Student: The target is the Transposase IS30-like HTH domain-containing protein from Clostridium, and the binder is a nanobody, each numbered straight along the chain shown.
Target sequence: MYHSNINTESRKNKHLNYEERITIQLRLKDGLTPYKIAKELGRPINTILNEIRRGTTTQIKQGNNVEVYLADTGEDVYKKASFKFLSYF
Starting binder sequence: QVQLVESGGGLVQPGGSLRLSCAASGFELLFYRMYWVRQAPGKGPEWLSHMNGFYNNIKYTDSVKGRFTISRDNAKNTLYLQMNSLKPDDTAVYYCVARGDGPDDITYWGQGTQVTVSS

Predicted starting complex, target first:
């Protein structure tokens, strides 16, 4: 008999992938808080908060400042930080 | 310690203006849905307005739409309510509220600030 025990922590210790960053972007646009997004993705809250800080920019829309998270910005900032670390060696 | 402290209330004549502030500590406003709620004597709470930290997603109840403006300053971790064209019916204690997300999330309330609109 095959054991069907699924590892429910499969995302917990992995770097965020682009699909997860897109999910963060879409859910923030829909009005969800980081806590709910972390629960949906199965990720620790601090992982989500740190990613959001990484990819958030201020845009001006109709004269108002709007905080916007962009998956492309989050991934680019993450990759640049990782590249600088490796280049130092 | 999470703390919300409202200020800026007072006595004002009809047609006047007030600006309420809500200084938050112990959490970042950016990550919460923030609300203004008022309660007049002998009445239930009225949820006036909210905004999210991202995309703002601002909403107003009909009774204040066009007269009140919710805003925030993330650098000061402070929420604002600009109240214009005040009416006697706006007399109430005004509360700042922060809500998390999900069924067990804690809702944080300030102590309130009194607004009295009277001739």
């Amino acid at each position: 008999m095959y054991h069907s025990n699924i590892n429910t922590e499969s995302r917990k210790n992995k770097h965020l992938n682009y699909e997860e960053r897109i999910t963060i972007q879409l859910r923030l646009k829909d009005g969800l808080t980081p806590y709910k997004i972390a629960k949906e993705l199965g990720r620790p809250i601090n992982t989500i908060l740190n990613e959001i800080r990484r990819g958030t920019t201020t845009q001006i829309k109709q004269g108002n400042n709007v905080e916007v998270y962009l998956a492309d910005t989050g991934e680019d900032v993450y990759k640049k930080a990782s590249f600088k670390f490796l280049s130092y060696f | 310690q999470v703390q919300l402290v409202e200020s800026g209330g007072g006595l004002v004549q009809p047609g006047g203006s007030l600006r309420l502030s809500c200084a938050a500590s112990g959490f970042e406003l950016l990550f919460y849905r923030m609300y203004w709620v008022r309660q007049a004597p002998g009445k239930g709470p009225e949820w006036l307005s909210h905004m999210n930290g991202f995309y703002n997603n601002i909403k107003y109840t009909d009774s204040v739409k066009g007269r009140f403006t919710i805003s925030r300053d993330n650098a000061k971790n402070t929420l604002y309510l600009q109240m214009n064209s005040l009416k006697p019916d706006d007399t109430a204690v005004y509360y700042c509220v922060a809500r998390g997300d999900g069924p067990d999330d804690i809702t944080y309330w300030g102590q309130g600030t009194q607004v009295t609109v009277s001739s």

Tutor: Every structure here, and every verdict of stronger, weaker or unchanged binding, is a computational estimate, not a measurement.

Student: Take F31N+D101A, one mutation in CDR1 and one in CDR3. Is this variant likely to make the binder stickier toward the target?

Tutor: No, it is likely much less sticky, so the reference stays as it is. In the reference, binder F31 packs against target P34, L49, I52 and R53, while binder D101 only grazes T33 and K36. The variant has no reliable modelled pose, so its new contacts can't be read. Swapping a greasy aromatic ring for a small polar side chain at 31 may be costly, but the pair doesn't separate the two mutations.

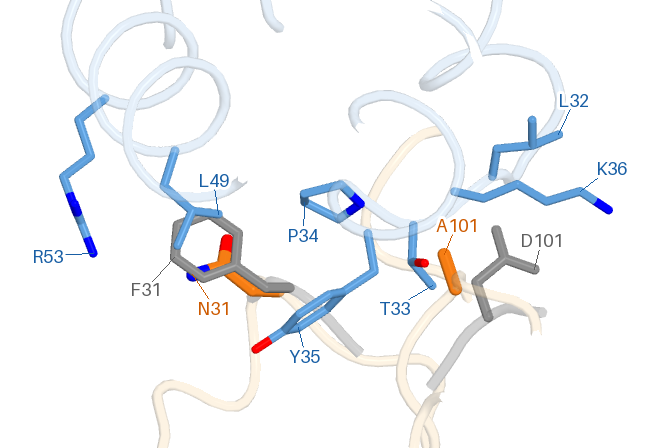
F31N+D101A laid onto the earlier design's pose, with the old side chains gray, the new ones orange and target residues including P34, L49 and R53 blue. Only one of the repeated predictions is pictured each time, with dashes for its possible hydrogen bonds; some don't hold up in repeat predictions, and the text doesn't count them.

Student: Now R33L+G53H, in CDR1 and CDR2. How does this substitution alter the interaction between binder and target?

Tutor: The interaction is predicted to be diminished, and the reference is kept. The side chain of binder R33 hydrogen-bonds to the backbone of target G31, and binder G53 lies at the edge of the contact, near target E67. Leucine can't make a side-chain hydrogen bond, which may contribute. The prediction gives no dependable pose for the variant, and the share due to G53H is unknown.

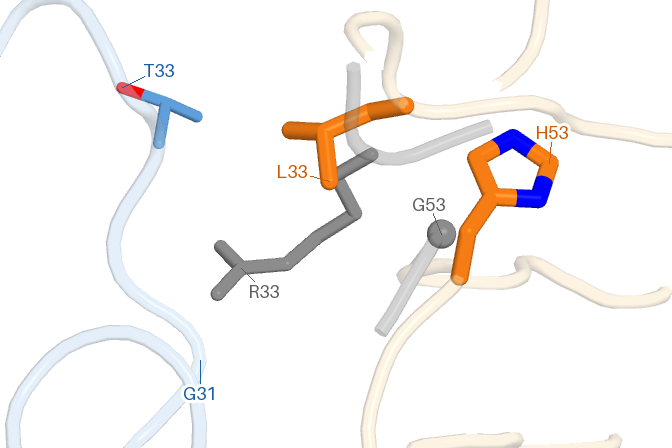
R33L+G53H, drawn with target residues G31 and T33.

Student: Is Y32K+Y55F a gain-of-affinity substitution?

Tutor: No, it reduces predicted affinity by a large margin, and it is not carried forward. Binder Y32, in CDR1, packs on target Y35. Binder Y55, in CDR2, packs on L28, K29 and V68, pairs backbone to backbone with E67, and uses its side chain to hydrogen-bond to the backbone of Y69. One plausible factor is that Y32K gives up an aromatic ring facing target Y35. The modelled pose is too uncertain to show what replaces these contacts, or which mutation matters more.

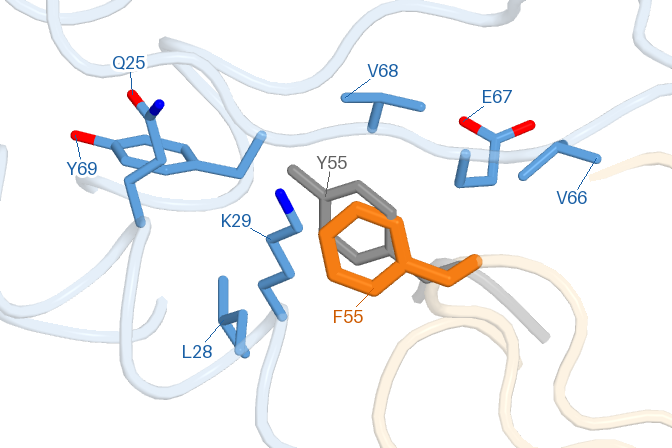
Y55F from the Y32K+Y55F variant, with target residues including L28, K29, E67, V68 and Y69.

Student: F54D changes a single CDR2 residue. Does it bring about stronger binding than that of the reference?

Tutor: No, binding is predicted to weaken greatly, so F54 remains. Binder F54 packs on target L28, I52, T56 and E67. Aspartate is small and negatively charged, likely a poor partner for the hydrophobic L28 and I52 and for the like-charged E67. The variant's own pose is not trustworthy enough to describe.

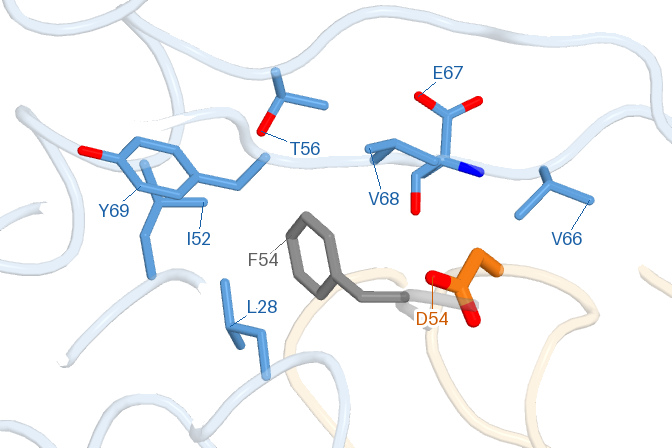
F54D laid onto the earlier design's pose, with target residues including L28, I52, T56 and E67.

Student: Further along CDR2 there is N56K+N57D. Is binding impaired by it?

Tutor: Yes, it is predicted to be impaired, and the reference is unchanged. The side chain of binder N56 hydrogen-bonds to the backbone of target N65, and that of N57 to the backbone of K29. Both neutral amides become charged groups, which may disturb those bonds. With no well-defined pose for the variant, the loss can't be assigned to either position.

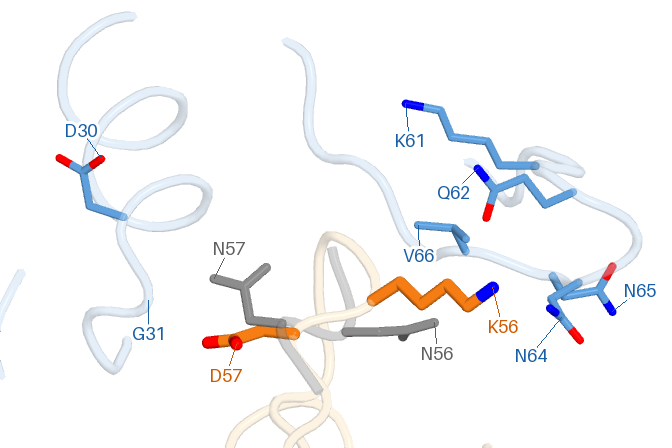
N56K+N57D, with target residues including G31, N64, N65 and V66.

Student: What about G100N in CDR3? Would this variant be a stronger or a weaker candidate for binding the target?

Tutor: Stronger, by prediction, and it becomes the new reference. Binder G100 merely brushes target T33. In its place, N100 makes a hydrogen bond from its own backbone to T33 and packs on target Y35. Elsewhere, binder N56 now packs on V66 and P103 on K39. Asparagine has a side chain to pack with where glycine has none, which probably helps.

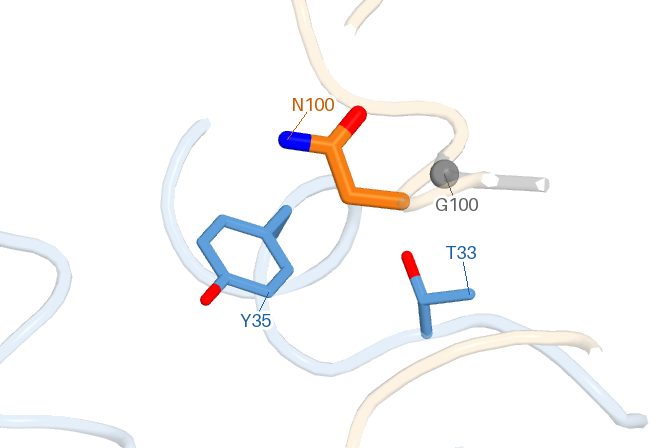
G100N, with target residues T33 and Y35.

Student: With N100 in place, is Y55Q likely to make the binder stickier toward the target?

Tutor: No, likely less sticky, so Y55 stays. Glutamine keeps the backbone pairing with target E67 and the packing on K29. It gives up the packing on L28 and V68 and the side-chain hydrogen bond to the backbone of Y69, and binder N56 no longer packs on V66. The likely reason is that a flexible polar chain covers the hydrophobic L28 and V68 less well than an aromatic ring.

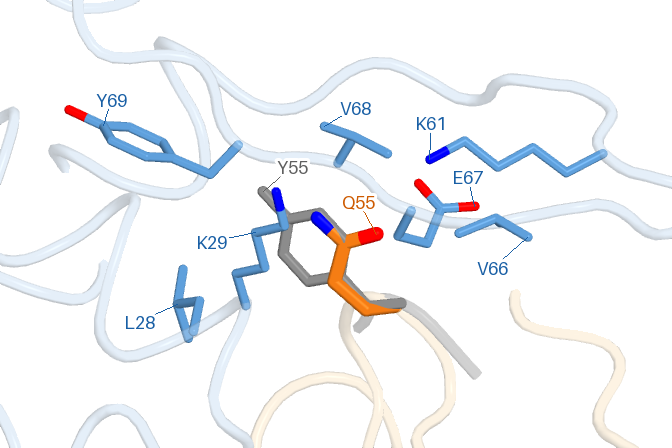
Y55Q, with target residues including L28, K29, E67, V68 and Y69.

Student: State how E28I, in CDR1, alters the interaction between binder and target.

Tutor: The interaction is predicted to be diminished, and E28 is retained. Binder E28 forms a salt bridge with target R53; I28 has only marginal contact with that arginine. An uncharged side chain can't replace the attraction between opposite charges, which is probably the cost here.

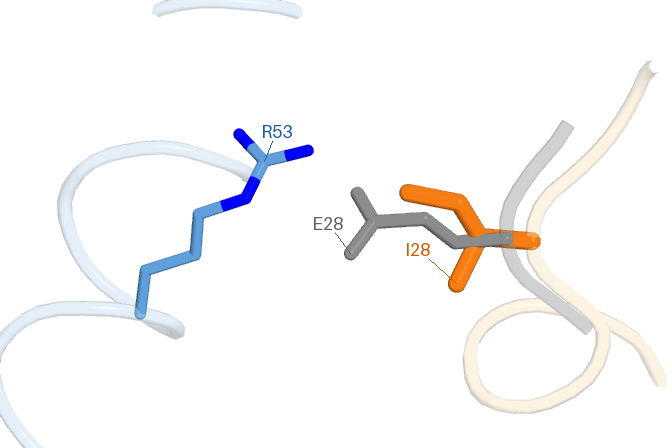
E28I, with target residue R53.

Student: Is G53K a gain-of-affinity substitution? The binder's G53 sits near a negatively charged target residue, E67.

Tutor: No, it reduces predicted affinity sharply, and the reference keeps G53. The glycine has only slight contact with E67, so opposite charge might have seemed promising. Yet the variant yields no pose worth interpreting, and the contacts don't explain the size of the drop.

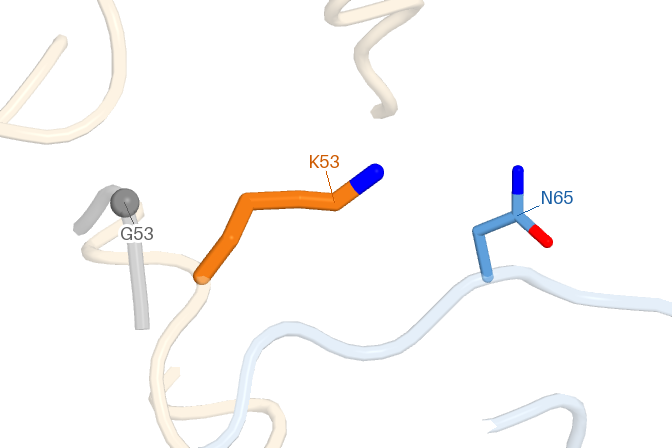
G53K, with target residue N65.

Student: E28L+Y32F changes two CDR1 residues. Does it bring about stronger binding than that of the reference?

Tutor: No, binding is predicted to weaken, and neither mutation is adopted. Binder F32 still packs on target Y35, as Y32 does, but L28 barely reaches R53 and the salt bridge is gone. Losing that charge pairing is a plausible cause, in line with E28I on its own, though Y32F is never separated from E28L here.

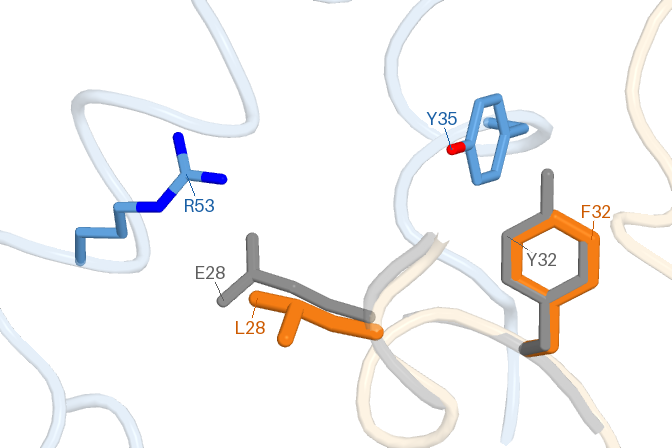
E28L+Y32F, with target residues Y35 and R53.

Student: Is binding impaired by N52H in CDR2?

Tutor: No, it's predicted to be preserved, about level with the reference, which stays as it is. Binder N52 packs on target G31 and its side chain hydrogen-bonds to the G31 backbone. H52 keeps both contacts, adds packing on L28 and L32, and hydrogen-bonds to the L32 backbone too; binder D101 also packs on T33. The contacts don't show why these additions bring no gain.

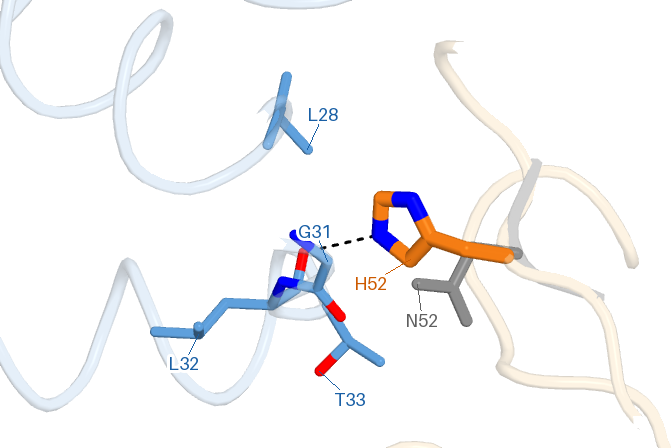
N52H, with target residues L28, G31, L32 and T33.

Student: At the same position, would the N52K variant be a stronger or a weaker candidate for binding the target?

Tutor: Much weaker, by prediction, so N52 stays. K52 hardly meets G31 and loses the hydrogen bond. The disturbance spreads: binder Y32 leaves target Y35, Y55 loses its backbone pairing with E67, and N56 leaves V66. Binder R33 packs on T33 but ends up near the like-charged K36, while F54 gains V68. A long, positively charged side chain probably suits this spot by G31 poorly.

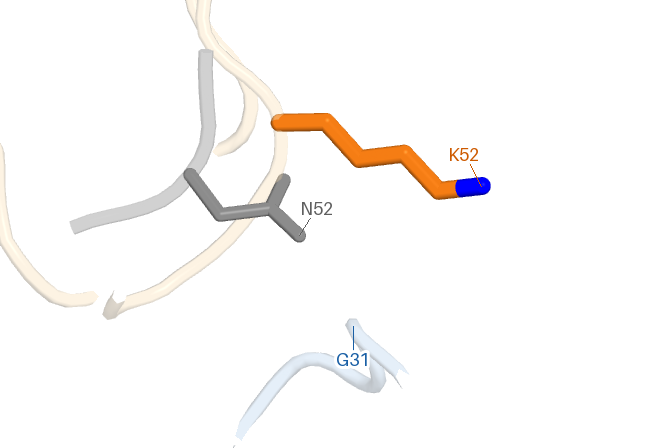
N52K, with target residue G31.

Student: F31I keeps a hydrophobic residue in CDR1. Is it likely to make the binder stickier toward the target?

Tutor: No, likely less sticky, and F31 is kept. I31 still packs on target P34 and L49 and picks up Y35, but it loses I52 and R53. Isoleucine is hydrophobic yet smaller than phenylalanine and not aromatic, so it probably fills this site less completely.

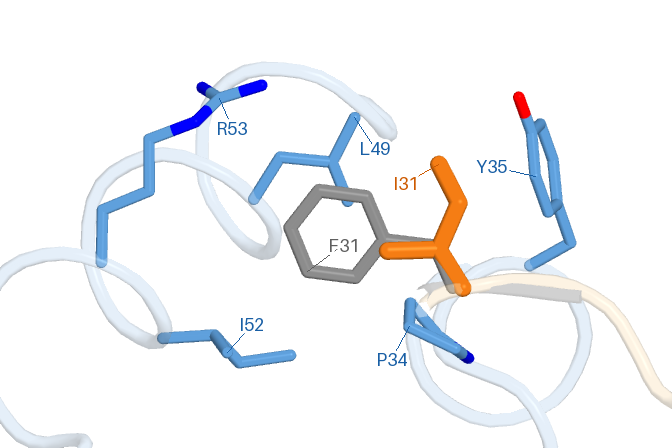
F31I, with target residues P34, Y35, L49, I52 and R53.

Student: Y55F returns, this time as L29I+Y55F. How does it alter the interaction between binder and target?

Tutor: The interaction is predicted to be enhanced, and both mutations enter the new reference. Residue 29, in CDR1, has no steady target contact before or after. F55 keeps the packing on L28, K29 and V68 and the backbone pairing with E67. It loses the side-chain hydrogen bond to the Y69 backbone but packs on Y69 instead. Phenylalanine's less polar ring may suit this surface, though the gain belongs to the pair.

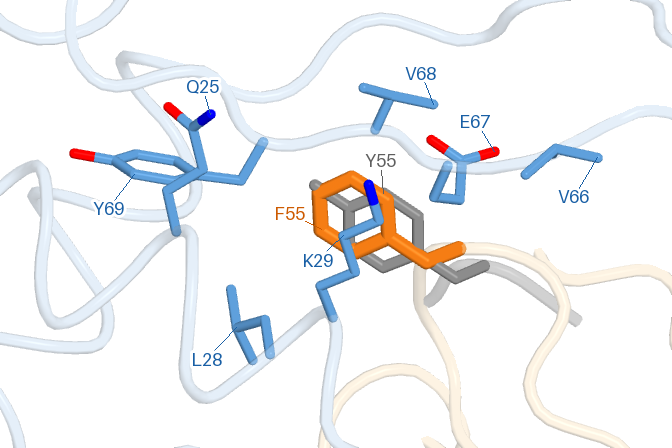
Y55F from the L29I+Y55F variant, with target residues including L28, K29, E67, V68 and Y69.

Student: Is N52T a gain-of-affinity substitution?

Tutor: Yes, predicted affinity improves, and T52 joins the reference. It still packs on target G31 but gives up the side-chain hydrogen bond to the G31 backbone. Elsewhere, binder N57 now packs on G31 and D101 on T33. A small, uncharged side chain seems to fit beside G31, and the new neighboring contacts may outweigh the lost bond.

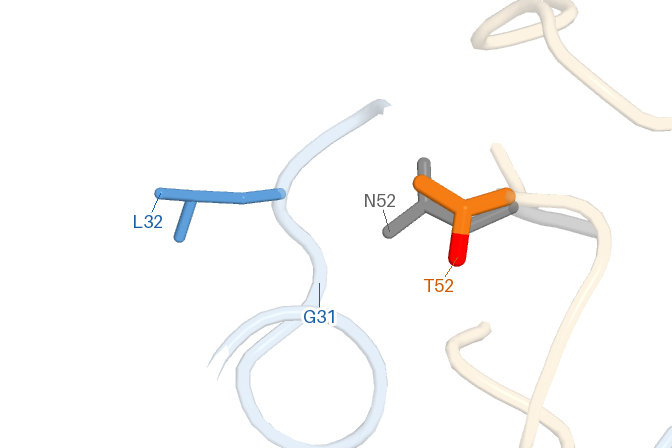
N52T, with target residues G31 and L32.

Student: Does F54V bring about stronger binding than that of the reference?

Tutor: No, binding is predicted to weaken greatly, so F54 remains. V54 holds on to L28 and gains V68 and Y69, but it loses I52, T56 and E67. Binder Y32 also leaves target Y35. New contacts appear from binder F31 to I52, N56 to the N65 backbone and D101 to K36, without rescuing the prediction. Valine is probably too small to replace the phenylalanine ring.

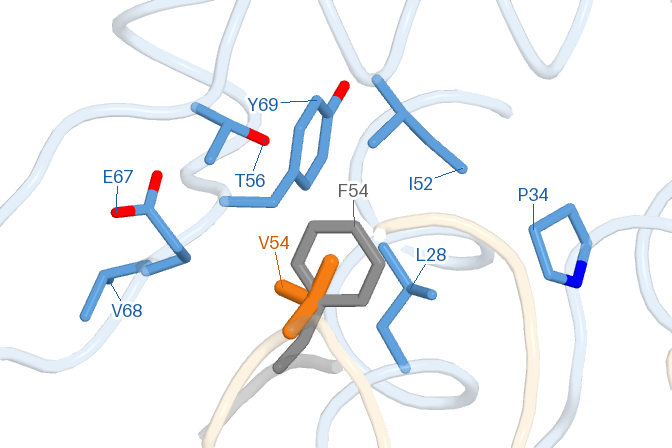
F54V, with target residues including L28, I52, T56, E67, V68 and Y69.

Student: Two aromatic swaps next: F54Y+F55W. Is binding impaired?

Tutor: Yes, it is predicted to be badly impaired, and the reference is retained. Yet Y54 keeps all of F54's packing and adds V68, while W55 keeps L28, K29, V68 and the backbone pairing with E67, trading Y69 for L70. The contacts don't account for so large a loss, and the two mutations can't be told apart.

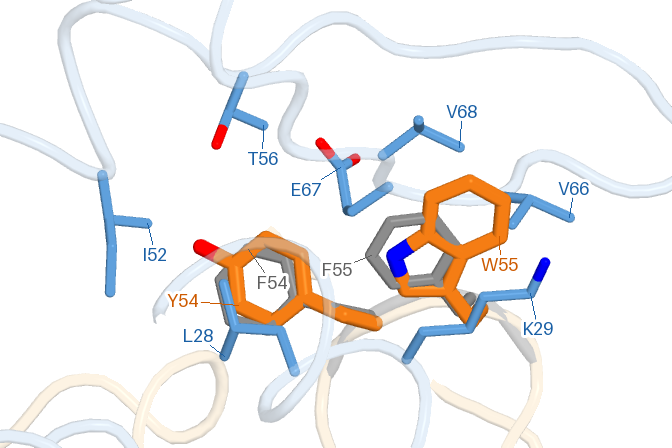
F54Y+F55W, with target residues including L28, I52, T56, E67 and V68.

Student: And F31V: would it be a stronger or a weaker candidate for binding the target?

Tutor: Weaker, by prediction, so F31 stays. In this reference, F31 packs on P34, L49 and R53; V31 keeps P34 and L49 but loses R53, and binder F55 no longer packs on Y69. As with isoleucine, a smaller, non-aromatic side chain probably covers less of the target.

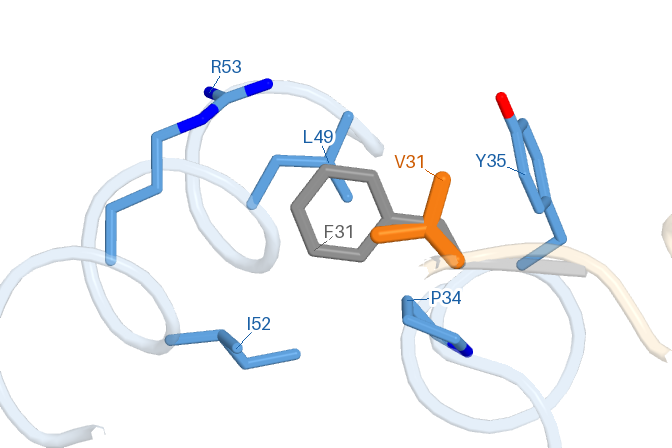
F31V, with target residues P34, Y35, L49, I52 and R53.

Student: Which design is the overall best, then?

Tutor: It is the reference carrying L29I, N52T, Y55F and G100N, predicted to bind far better than the starting design.
Final binder sequence: QVQLVESGGGLVQPGGSLRLSCAASGFEILFYRMYWVRQAPGKGPEWLSHMTGFFNNIKYTDSVKGRFTISRDNAKNTLYLQMNSLKPDDTAVYYCVARNDGPDDITYWGQGTQVTVSS

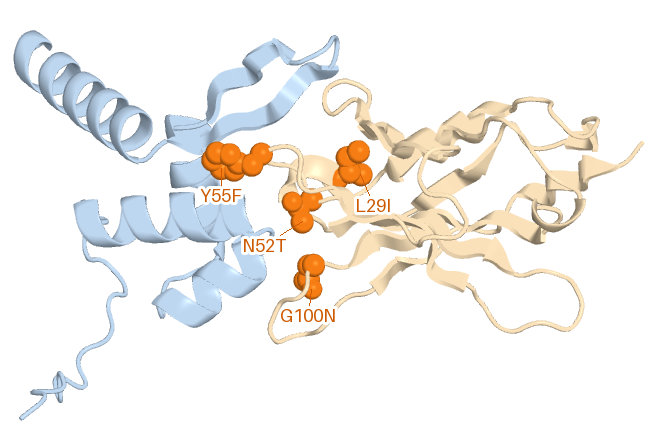
The whole final complex, with the target pale blue, the binder pale orange and the side chains that differ from the start as orange spheres.

Student: So what does this target want from a binder?

Tutor: The predictions favor large aromatic side chains at the hydrophobic heart of the interface. Binder position 31 wants phenylalanine against target P34 and L49: isoleucine and valine both fall short. Position 54 wants phenylalanine against L28, I52, T56 and E67; aspartate and valine are each heavily penalized, and tyrosine fails alongside F55W. Position 55 also favors an aromatic over glutamine, with phenylalanine accepted together with L29I, but tryptophan is doubtful.

Around that core, keep a negative charge at 28 to pair with target R53. At 52, beside G31, choose something small, polar and uncharged: threonine helps, histidine is neutral and lysine is harmful. At 100, asparagine is favored over glycine, reaching T33 and Y35. Leave glycine at 53, since lysine there is strongly disfavored, even though the contacts don't say why.

Some advice is less certain because mutations came together. Keeping an aromatic at 32, arginine at 33 and asparagines at 56 and 57 is sensible given their contacts, but no variant tests any of them alone.